A binder for this site on the HAD domain-containing protein had to satisfy a chemically mixed surface. Tryptophans offered broad faces for packing, while positive and negative side chains and serine-rich loops needed polar partners to replace any water displaced. Every structure and every change in binding described here was predicted by computation, not measured.

Target sequence: MNTWSANHSPEPLAAHAPSRARGEDLQLNRPGLYGGLAPDTLQVVYLGVSGVLHPSASLYELIEGRSPWDDGHRPYEAVPVLERALRAWPQARIVLTSTQPWAKGLPTVLEALGPSLASRVLGYTYEDLTTRLQRGPRQHPLSNQDYWRLNKSDIVRLHAQWLRPAAWLAVDDDTILWTTDESRHHLVAVDGCKGLLDPAAQDRLLTVLTGQFGLGSGTADSQT

Starting minibinder, 63 residues: MTRSELRLQFKNLLDEVFDNADQFSQADQDEADYLGGAFSVAYDNKDYVRALRIKRQLKALIS

The two are predicted to dock like this:
């Protein structure tokens, strides 16, 4: 069975998905903080999961000829890397760009992220395809068919236009879909077979964090 | 075939259905939407074998 086990689009959030069943929890239709003025401290990491927090199992198997799990990799193994990096930016929040919160439920992904990263999560780009992103008080850029037809970089850009963070970056392994010079300045590109355990990706993460969020509070007080 | 070509080919098949929805039954439109979601998950997981299989299913539905 693939990583998406037969839950058709009507099932993940249609009736009883934990996070979507509480549509009032969707932050994107809260214009007070995000609809008026974005605070100059709101910093958003658009975060992938497969290929970022652990190797993409399918890509790894295609290239290496065996499962990453047989080579000792584990789901979400790179969470401590991201936790450590974000300590210098205590205001940074996360929006998940993966289909996994939609397909498996947001609570399952939050549990895997652990309490530190989970507390930063505002939502995910695929949430509530039938309501919030399509029907909020701002212009609705996306229908269901748009989600199926857009590149991830377009989905992220449109989400950032809605959320209006003071700064944002993305961590993604599908770099060919990030085609403009401007969008590439926001991108922490990772090798989908290594994710954020790759030292080169960790160096790029720090570079993009510093460039987009400013100098971190890398001192004992951990403030920026 | 590259993953960008695979994605584009699938998008073009979806465009054929939804841009011409009056030429497809509601059942075919519902199946195309289901395949759109299934493709998105497979592609996001880098499961290109499954993604290609889903593209072929959509092409068969249109043919």
């Amino acid at each position: 069975m693939n990583t998406w086990s037969a839950n058709h689009s009507p099932e993940p959030l249609a009736a009883h998905a934990p996070s979507r069943a509480r549509g009032e929890d969707l932050q994107l239709n809260r214009p007070g903080l995000y609809g008026g003025l974005a605070p100059d401290t709101l910093q958003v990491v658009y975060l992938g999961v497969s290929g970022v927090l652990h190797p993409s199992a399918s890509l790894y198997e295609l290239i290496e000829g065996r499962s990453p799990w047989d080579d000792g990799h584990r789901p979400y193994e790179a969470v401590p890397v991201l936790e450590r990096a974000l300590r210098a930016w205590p205001q940074a929040r996360i929006v998940l760009t993966s289909t996994q919160p939609w397909a498996k439920g947001l609570p399952t992904v939050l549990e895997a992220l652990g309490p530190s990263l989970a507390s930063r999560v505002l939502g995910y780009t695929y949430e509530d395809l039938t309501t919030r992103l399509q029907r909020g008080p701002r212009q609705h850029p996306l229908s269901n068919q748009d989600y199926w037809r857009l590149n991830k970089s377009d989905i992220v850009r449109l989400h950032a236009q809605w959320l209006r963070p003071a700064a944002w970056l993305a961590v993604d392994d599908d770099t060919i879909l990030w085609t403009t010079d401007e969008s590439r300045h926001h991108l922490v590109a990772v090798d989908g077979c290594k994710g954020l355990l790759d030292p080169a990706a960790q160096d790029r993460l720090l570079t993009v964090l510093t460039g987009q969020f400013g100098l971190g509070s890398g001192t004992a007080d951990s403030q920026t | 075939m590259t993953r960008s070509e695979l994605r584009l080919q699938f998008k073009n098949l979806l465009d054929e259905v939804f841009d011409n929805a009056d030429q497809f039954s509601q059942a075919d439109q519902d199946e195309a939407d289901y395949l759109g979601g299934a493709f998105s998950v497979a592609y996001d997981n880098k499961d290109y074998v499954r993604a290609l299989r889903i593209k072929r299913q959509l092409k068969a539905l249109i043919s």

On the binder's first helix, K11, L14, D15 and D19 gathered around target R149, while binder R3 paired with target D174. The second helix lay against target W148, T99 and W102, and the following loop reached target D173. Each mutant was compared with the baseline, meaning the best design up to that point.

## Mutant 1: D22E+K59R

With D22E+K59R, the binder was predicted to bind about as tightly as the baseline, which stayed in place. Neither position 22 in helix 1 nor position 59 in helix 3 made lasting contact with the target, before or after. The pose moved, but both changes preserved charge away from the interface, which probably explained the indifference.

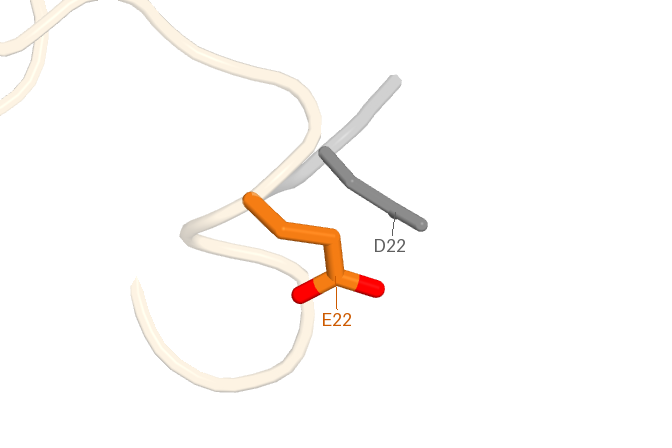
D22E, with the old side chain gray and the new one orange; target residues, blue in other close-ups, were too distant to draw. These views use one predicted model apiece and draw its polar contacts as dashes; a bond that most other predictions lack is treated as absent in the text.

## Mutant 2: G36L+A38Y

G36L+A38Y pushed predicted binding downward. In helix 2, binder G36 had grazed target W148, and binder A38 had rested against target W4. The mutant could not be placed reliably, so its contacts were unknown. Both changes added bulk, and either may have crowded a close approach to the target.

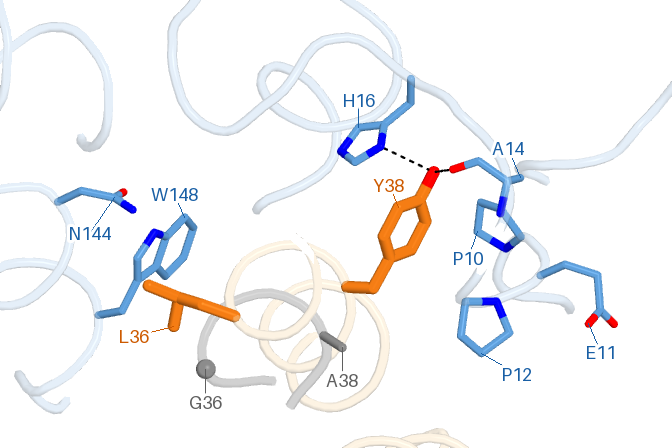
G36L+A38Y, with target residues including P10, P12, N144 and W148.

## Mutant 3: K11D+D19L

Once K11D+D19L was introduced, the design became a weaker binder in the model. Binder K11 had packed against target R149, and binder D19 had formed a salt bridge, a pairing of opposite charges, with the same arginine. No dependable pose emerged. Leucine could not keep that bridge, however, and aspartate lacked lysine's long hydrocarbon stem, so either loss was a plausible cause.

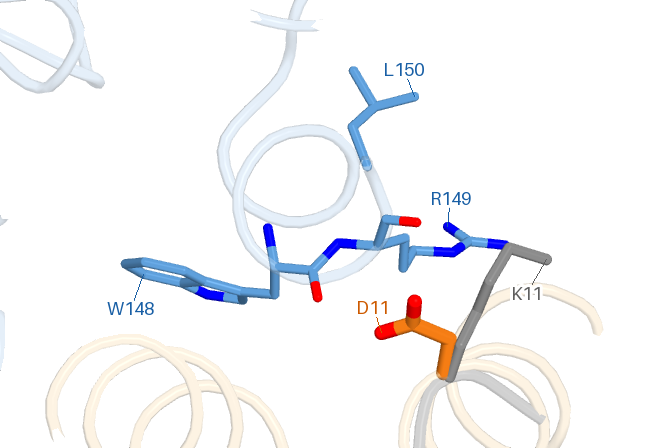
K11D laid onto the baseline's pose, with target W148, R149 and L150.

## Mutant 4: F18S+D44N

Owing to F18S+D44N, the modelled complex weakened. Binder F18 had leaned on target Q145, while binder D44 had hydrogen-bonded to target T99 and paired with target K152. The new arrangement was uncertain. An aromatic surface and a negative charge disappeared together, and their effects could not be separated.

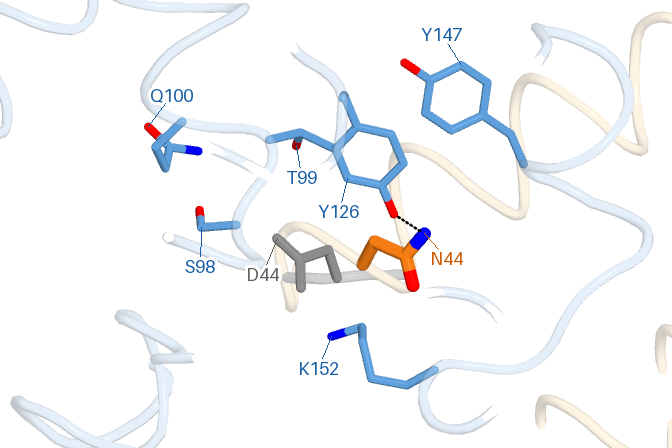
D44N, with target residues including T99, Y126 and K152.

## Mutant 5: Y34A+R50W

According to the model, Y34A+R50W likely had little effect on binding, and it was not kept. Binder Y34 had only brushed target S9, and binder R50 in helix 3 had no regular partner. The mutant's placement was unresolved, but the outcome fitted positions that contributed little to the starting interface.

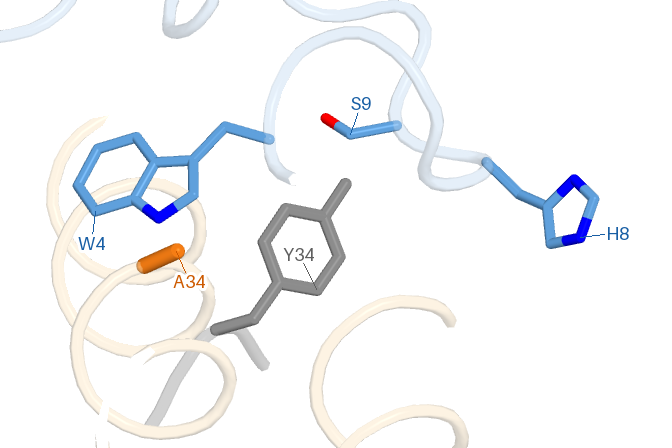
Y34A, with target W4, H8 and S9.

## Mutant 6: K11W+D44Y

With K11W+D44Y, the binder was predicted to hold the target more loosely. Large rings replaced the lysine beside target R149 and the aspartate that had engaged target T99 and K152. Crowding or lost polar bonds could have been responsible, although there was no trustworthy pose to show which.

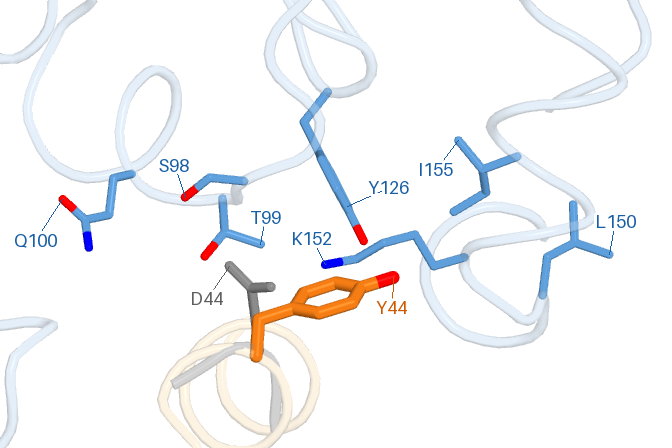
D44Y laid onto the baseline's pose, with target residues including T99, Y126 and K152.

## Mutant 7: D15H+D47S

D15H+D47S drove computed binding down. Binder D15 had formed a salt bridge with target R149, whereas binder D47 in the loop had scarcely reached target S58. The new contacts were unknown. A mostly neutral histidine was a poor substitute for a carboxylate beside arginine, making D15H the likelier, though unproven, cause.

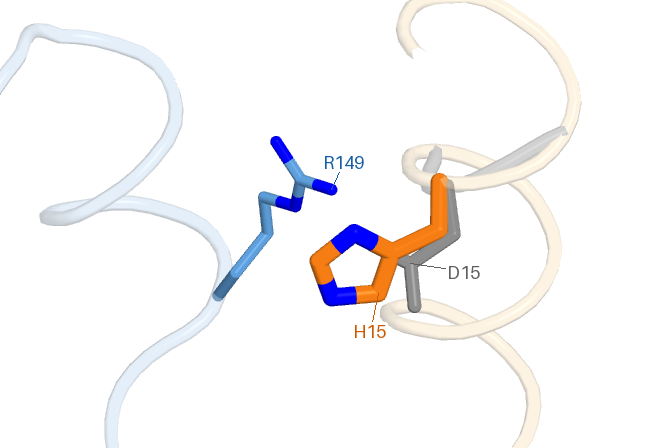
D15H laid onto the baseline's pose, with target R149.

## Mutant 8: R3H+D44N

Once R3H+D44N was in place, the binder was expected to be weaker. Binder R3 had paired with target D174, and binder D44 with target K152. The mutant had no well-defined pose, but both replacements were largely uncharged, so losing either salt bridge may have mattered.

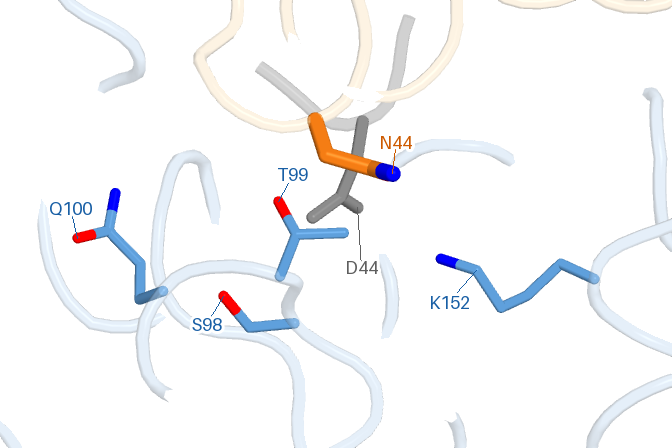
D44N, with target S98, T99, Q100 and K152.

## Mutant 9: L14P+D15A

As a result of L14P+D15A, the predicted complex weakened. Binder L14 had nestled against target W148 and R149, next to the bridge from binder D15 to that arginine. With the new geometry uncertain, chemistry suggested two explanations: alanine removed the charge, and proline, which lacks a backbone hydrogen-bond donor, may have disrupted helix 1.

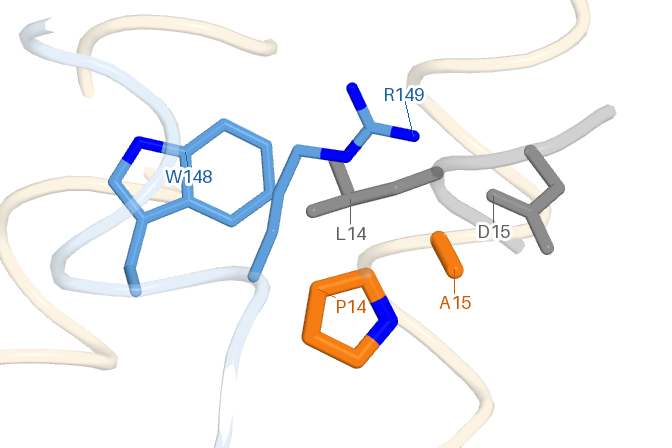
L14P+D15A, with target W148 and R149.

## Mutant 10: Y34E+D44L

By the model's account, Y34E+D44L likely left binding about the same, and the baseline stood. Binder Y34 had been marginal, but leucine at position 44 could not reproduce aspartate's side-chain bonds to target T99 and K152. The old contacts did not explain this tolerance, and the new ones were unresolved. The result cautioned against blaming the earlier losses on position 44 alone.

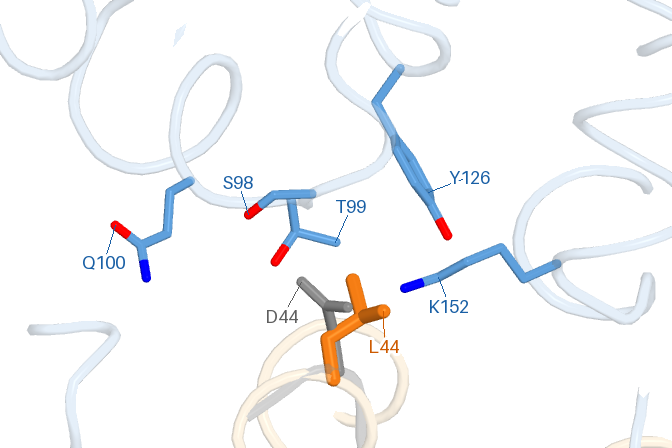
D44L laid onto the baseline's pose, with target residues including T99, Q100 and K152.

## Mutant 11: R7Y+K46R

With R7Y+K46R, the binder was predicted to bind much like the starting design, which remained the baseline. Binder R7 had hydrogen-bonded to the backbone of target W148 and L150, and binder K46 had paired with target D173. Tyrosine could still donate a hydrogen bond and arginine retained the charge at position 46, but the pose was too uncertain to confirm either contact.

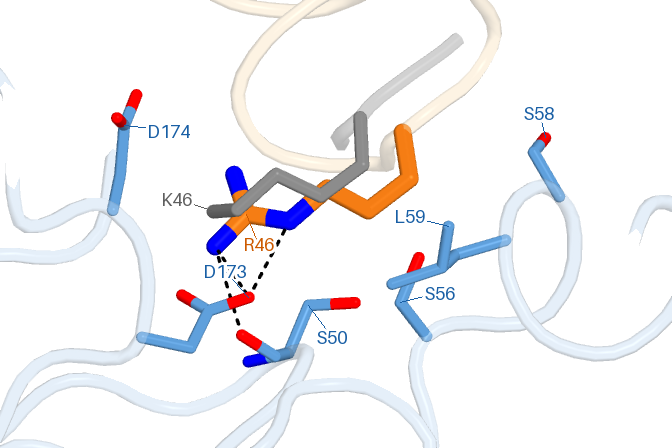
K46R, with target residues including S56, L59 and D173.

## Mutant 12: D33V+S40H

D33V+S40H pushed predicted binding sharply upward, and this mutant became the baseline. In helix 2, binder D33 had hydrogen-bonded to target W148; V33 bonded to it through the backbone and packed against target Q145. Binder H40 kept serine's packing on target W148 and added hydrogen bonds to that residue's backbone and to target Y126.

The pose also shifted. Binder R3 engaged target D173 and binder Y43 bonded to target D174, while some contacts, including binder K11 against target R149, were lost. Valine may have been easier to bury than a charge, and histidine may have reached partners beyond serine's range, but neither change was tested alone.

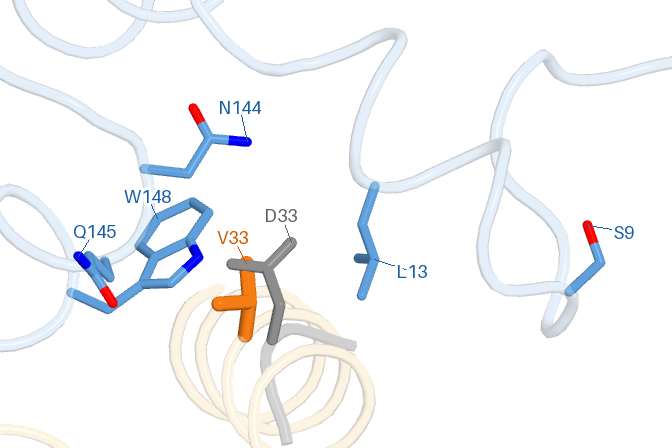
D33V, with target residues including N144, Q145 and W148.

## Mutant 13: R3M+Y34N

Once R3M+Y34N was introduced, the design became a weaker predicted binder. Binder R3 had held target D173 through packing, a salt bridge and a hydrogen bond to its backbone; M3 found no stable partner. Binder N34 lost tyrosine's light touch on target H8. The pose moved, and binder Y48 left target S58, L59 and L62. Removing a polar, positive group from an acidic patch seemed the likelier cause.

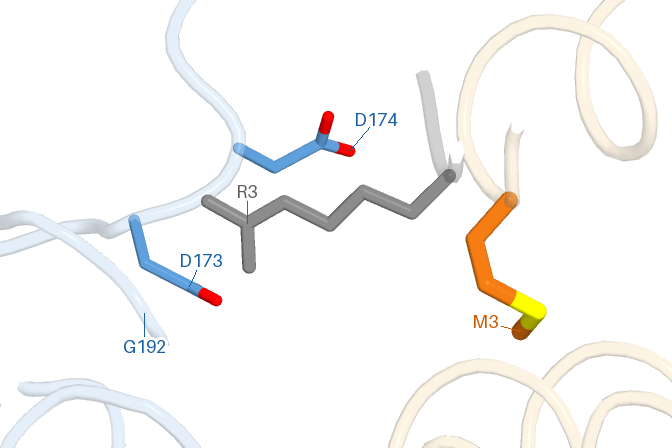
R3M, with target D173, D174 and G192.

## Mutant 14: R3H+K46E

Owing to R3H+K46E, the modelled complex strengthened greatly, and both changes were carried forward. Binder H3 kept a hydrogen bond to target D173 but lost the salt bridge. Binder K46 had also paired with that aspartate and bonded to the backbone of target S50; E46 instead hydrogen-bonded to target S50, H54 and S56.

In the shifted pose, binder S4 met target D174, and binder R7 packed against target K152 despite their like charges. Glutamate, a good hydrogen-bond acceptor, plausibly suited the target's serine and histidine donors well enough to outweigh the lost bridges.

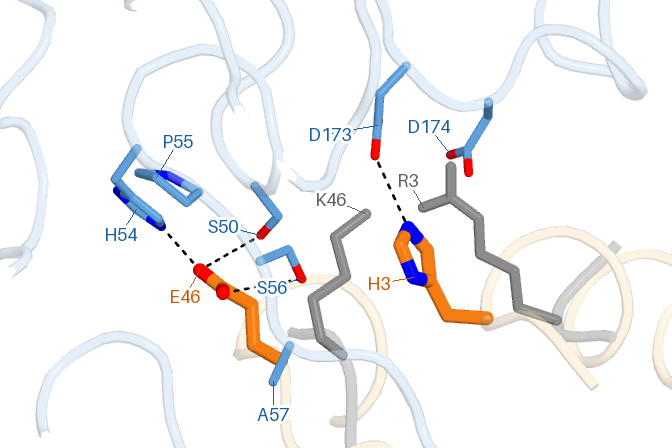
R3H+K46E, with target residues including S50, H54, S56 and D173.

## Mutant 15: H3R+E5S

According to the model, H3R+E5S likely enhanced binding, and the mutant became the baseline. Where binder H3 had hydrogen-bonded to target D173, arginine restored the salt bridge and also bonded to the backbone of target S50. Binder position 5 stayed peripheral, skimming target I176 and now L59. Elsewhere, binder M1 settled against target L59, and binder R7 paired with target D174.

The contacts pointed to arginine as the main contributor. They also suggested that the preceding gain owed more to K46E than to R3H, although E5S prevented a clean separation.

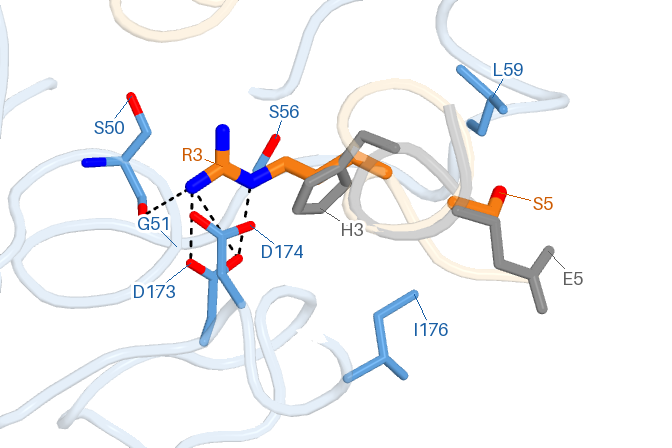
H3R+E5S, with target residues including S50, L59, D173 and I176.

## Mutant 16: Y48K+R50V

With Y48K+R50V, the binder was predicted to bind more loosely, and the changes were dropped. Binder K48, like the tyrosine, bonded to target S56 and lay against target L62, while binder position 50 remained out of contact. Those contacts did not explain the decline. The cost may have been indirect: binder K11 lost its packing on target R149 and L150, and binder Y43 its bond to target D174, although binder E46 gained contact with target S56.

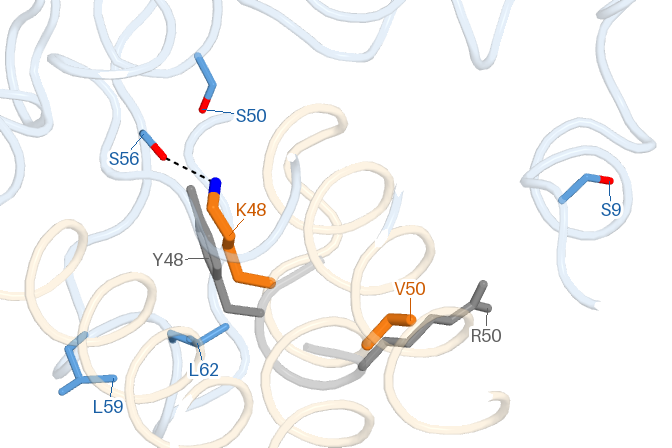
Y48K+R50V, with target residues including S56, L59 and L62.

## The resulting design and the target's preferences

The best design was mutant 15, predicted to bind far better than the start, with a confidently modelled interface. It carried E5S+D33V+S40H+K46E, position 3 having returned to arginine.

Final sequence: MTRSSLRLQFKNLLDEVFDNADQFSQADQDEAVYLGGAFHVAYDNEDYVRALRIKRQLKALIS

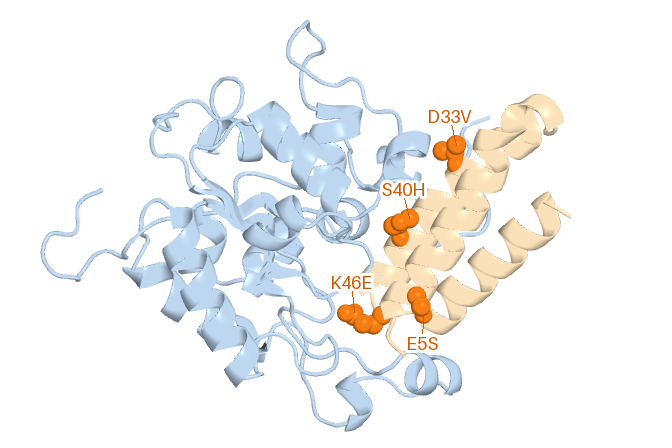
The whole final complex, with the target pale blue, the binder pale orange and side chains that differed from the start as orange spheres.

The predictions favored a compact nonpolar side chain at binder position 33, against target Q145, together with a polar ring at binder position 40, against target W148. They also favored a carboxylate at binder position 46 for target S50 and H54, and a long, positive side chain at binder position 3 for target D173. Because the changes came in pairs, each individual preference remained an inference.

Along helix 1, the favored design surrounded target R149 with packing from binder K11, L14 and F18 and negative charge from binder D15 and D19. Binder S4, R7 and Y43 supplied polar partners for target D174. Binder D44 bonded to target T99, though leucine was tolerated there in one pairing, and binder Y48 offered a ring to target L62.

The predictions argued against pairs of changes that stripped the acids facing target R149, put proline in helix 1, enlarged binder positions 36 and 38, or placed large rings at 11 and 44. Pairs containing R3M or Y48K also fared worse, and conservative swaps away from the interface brought no predicted benefit.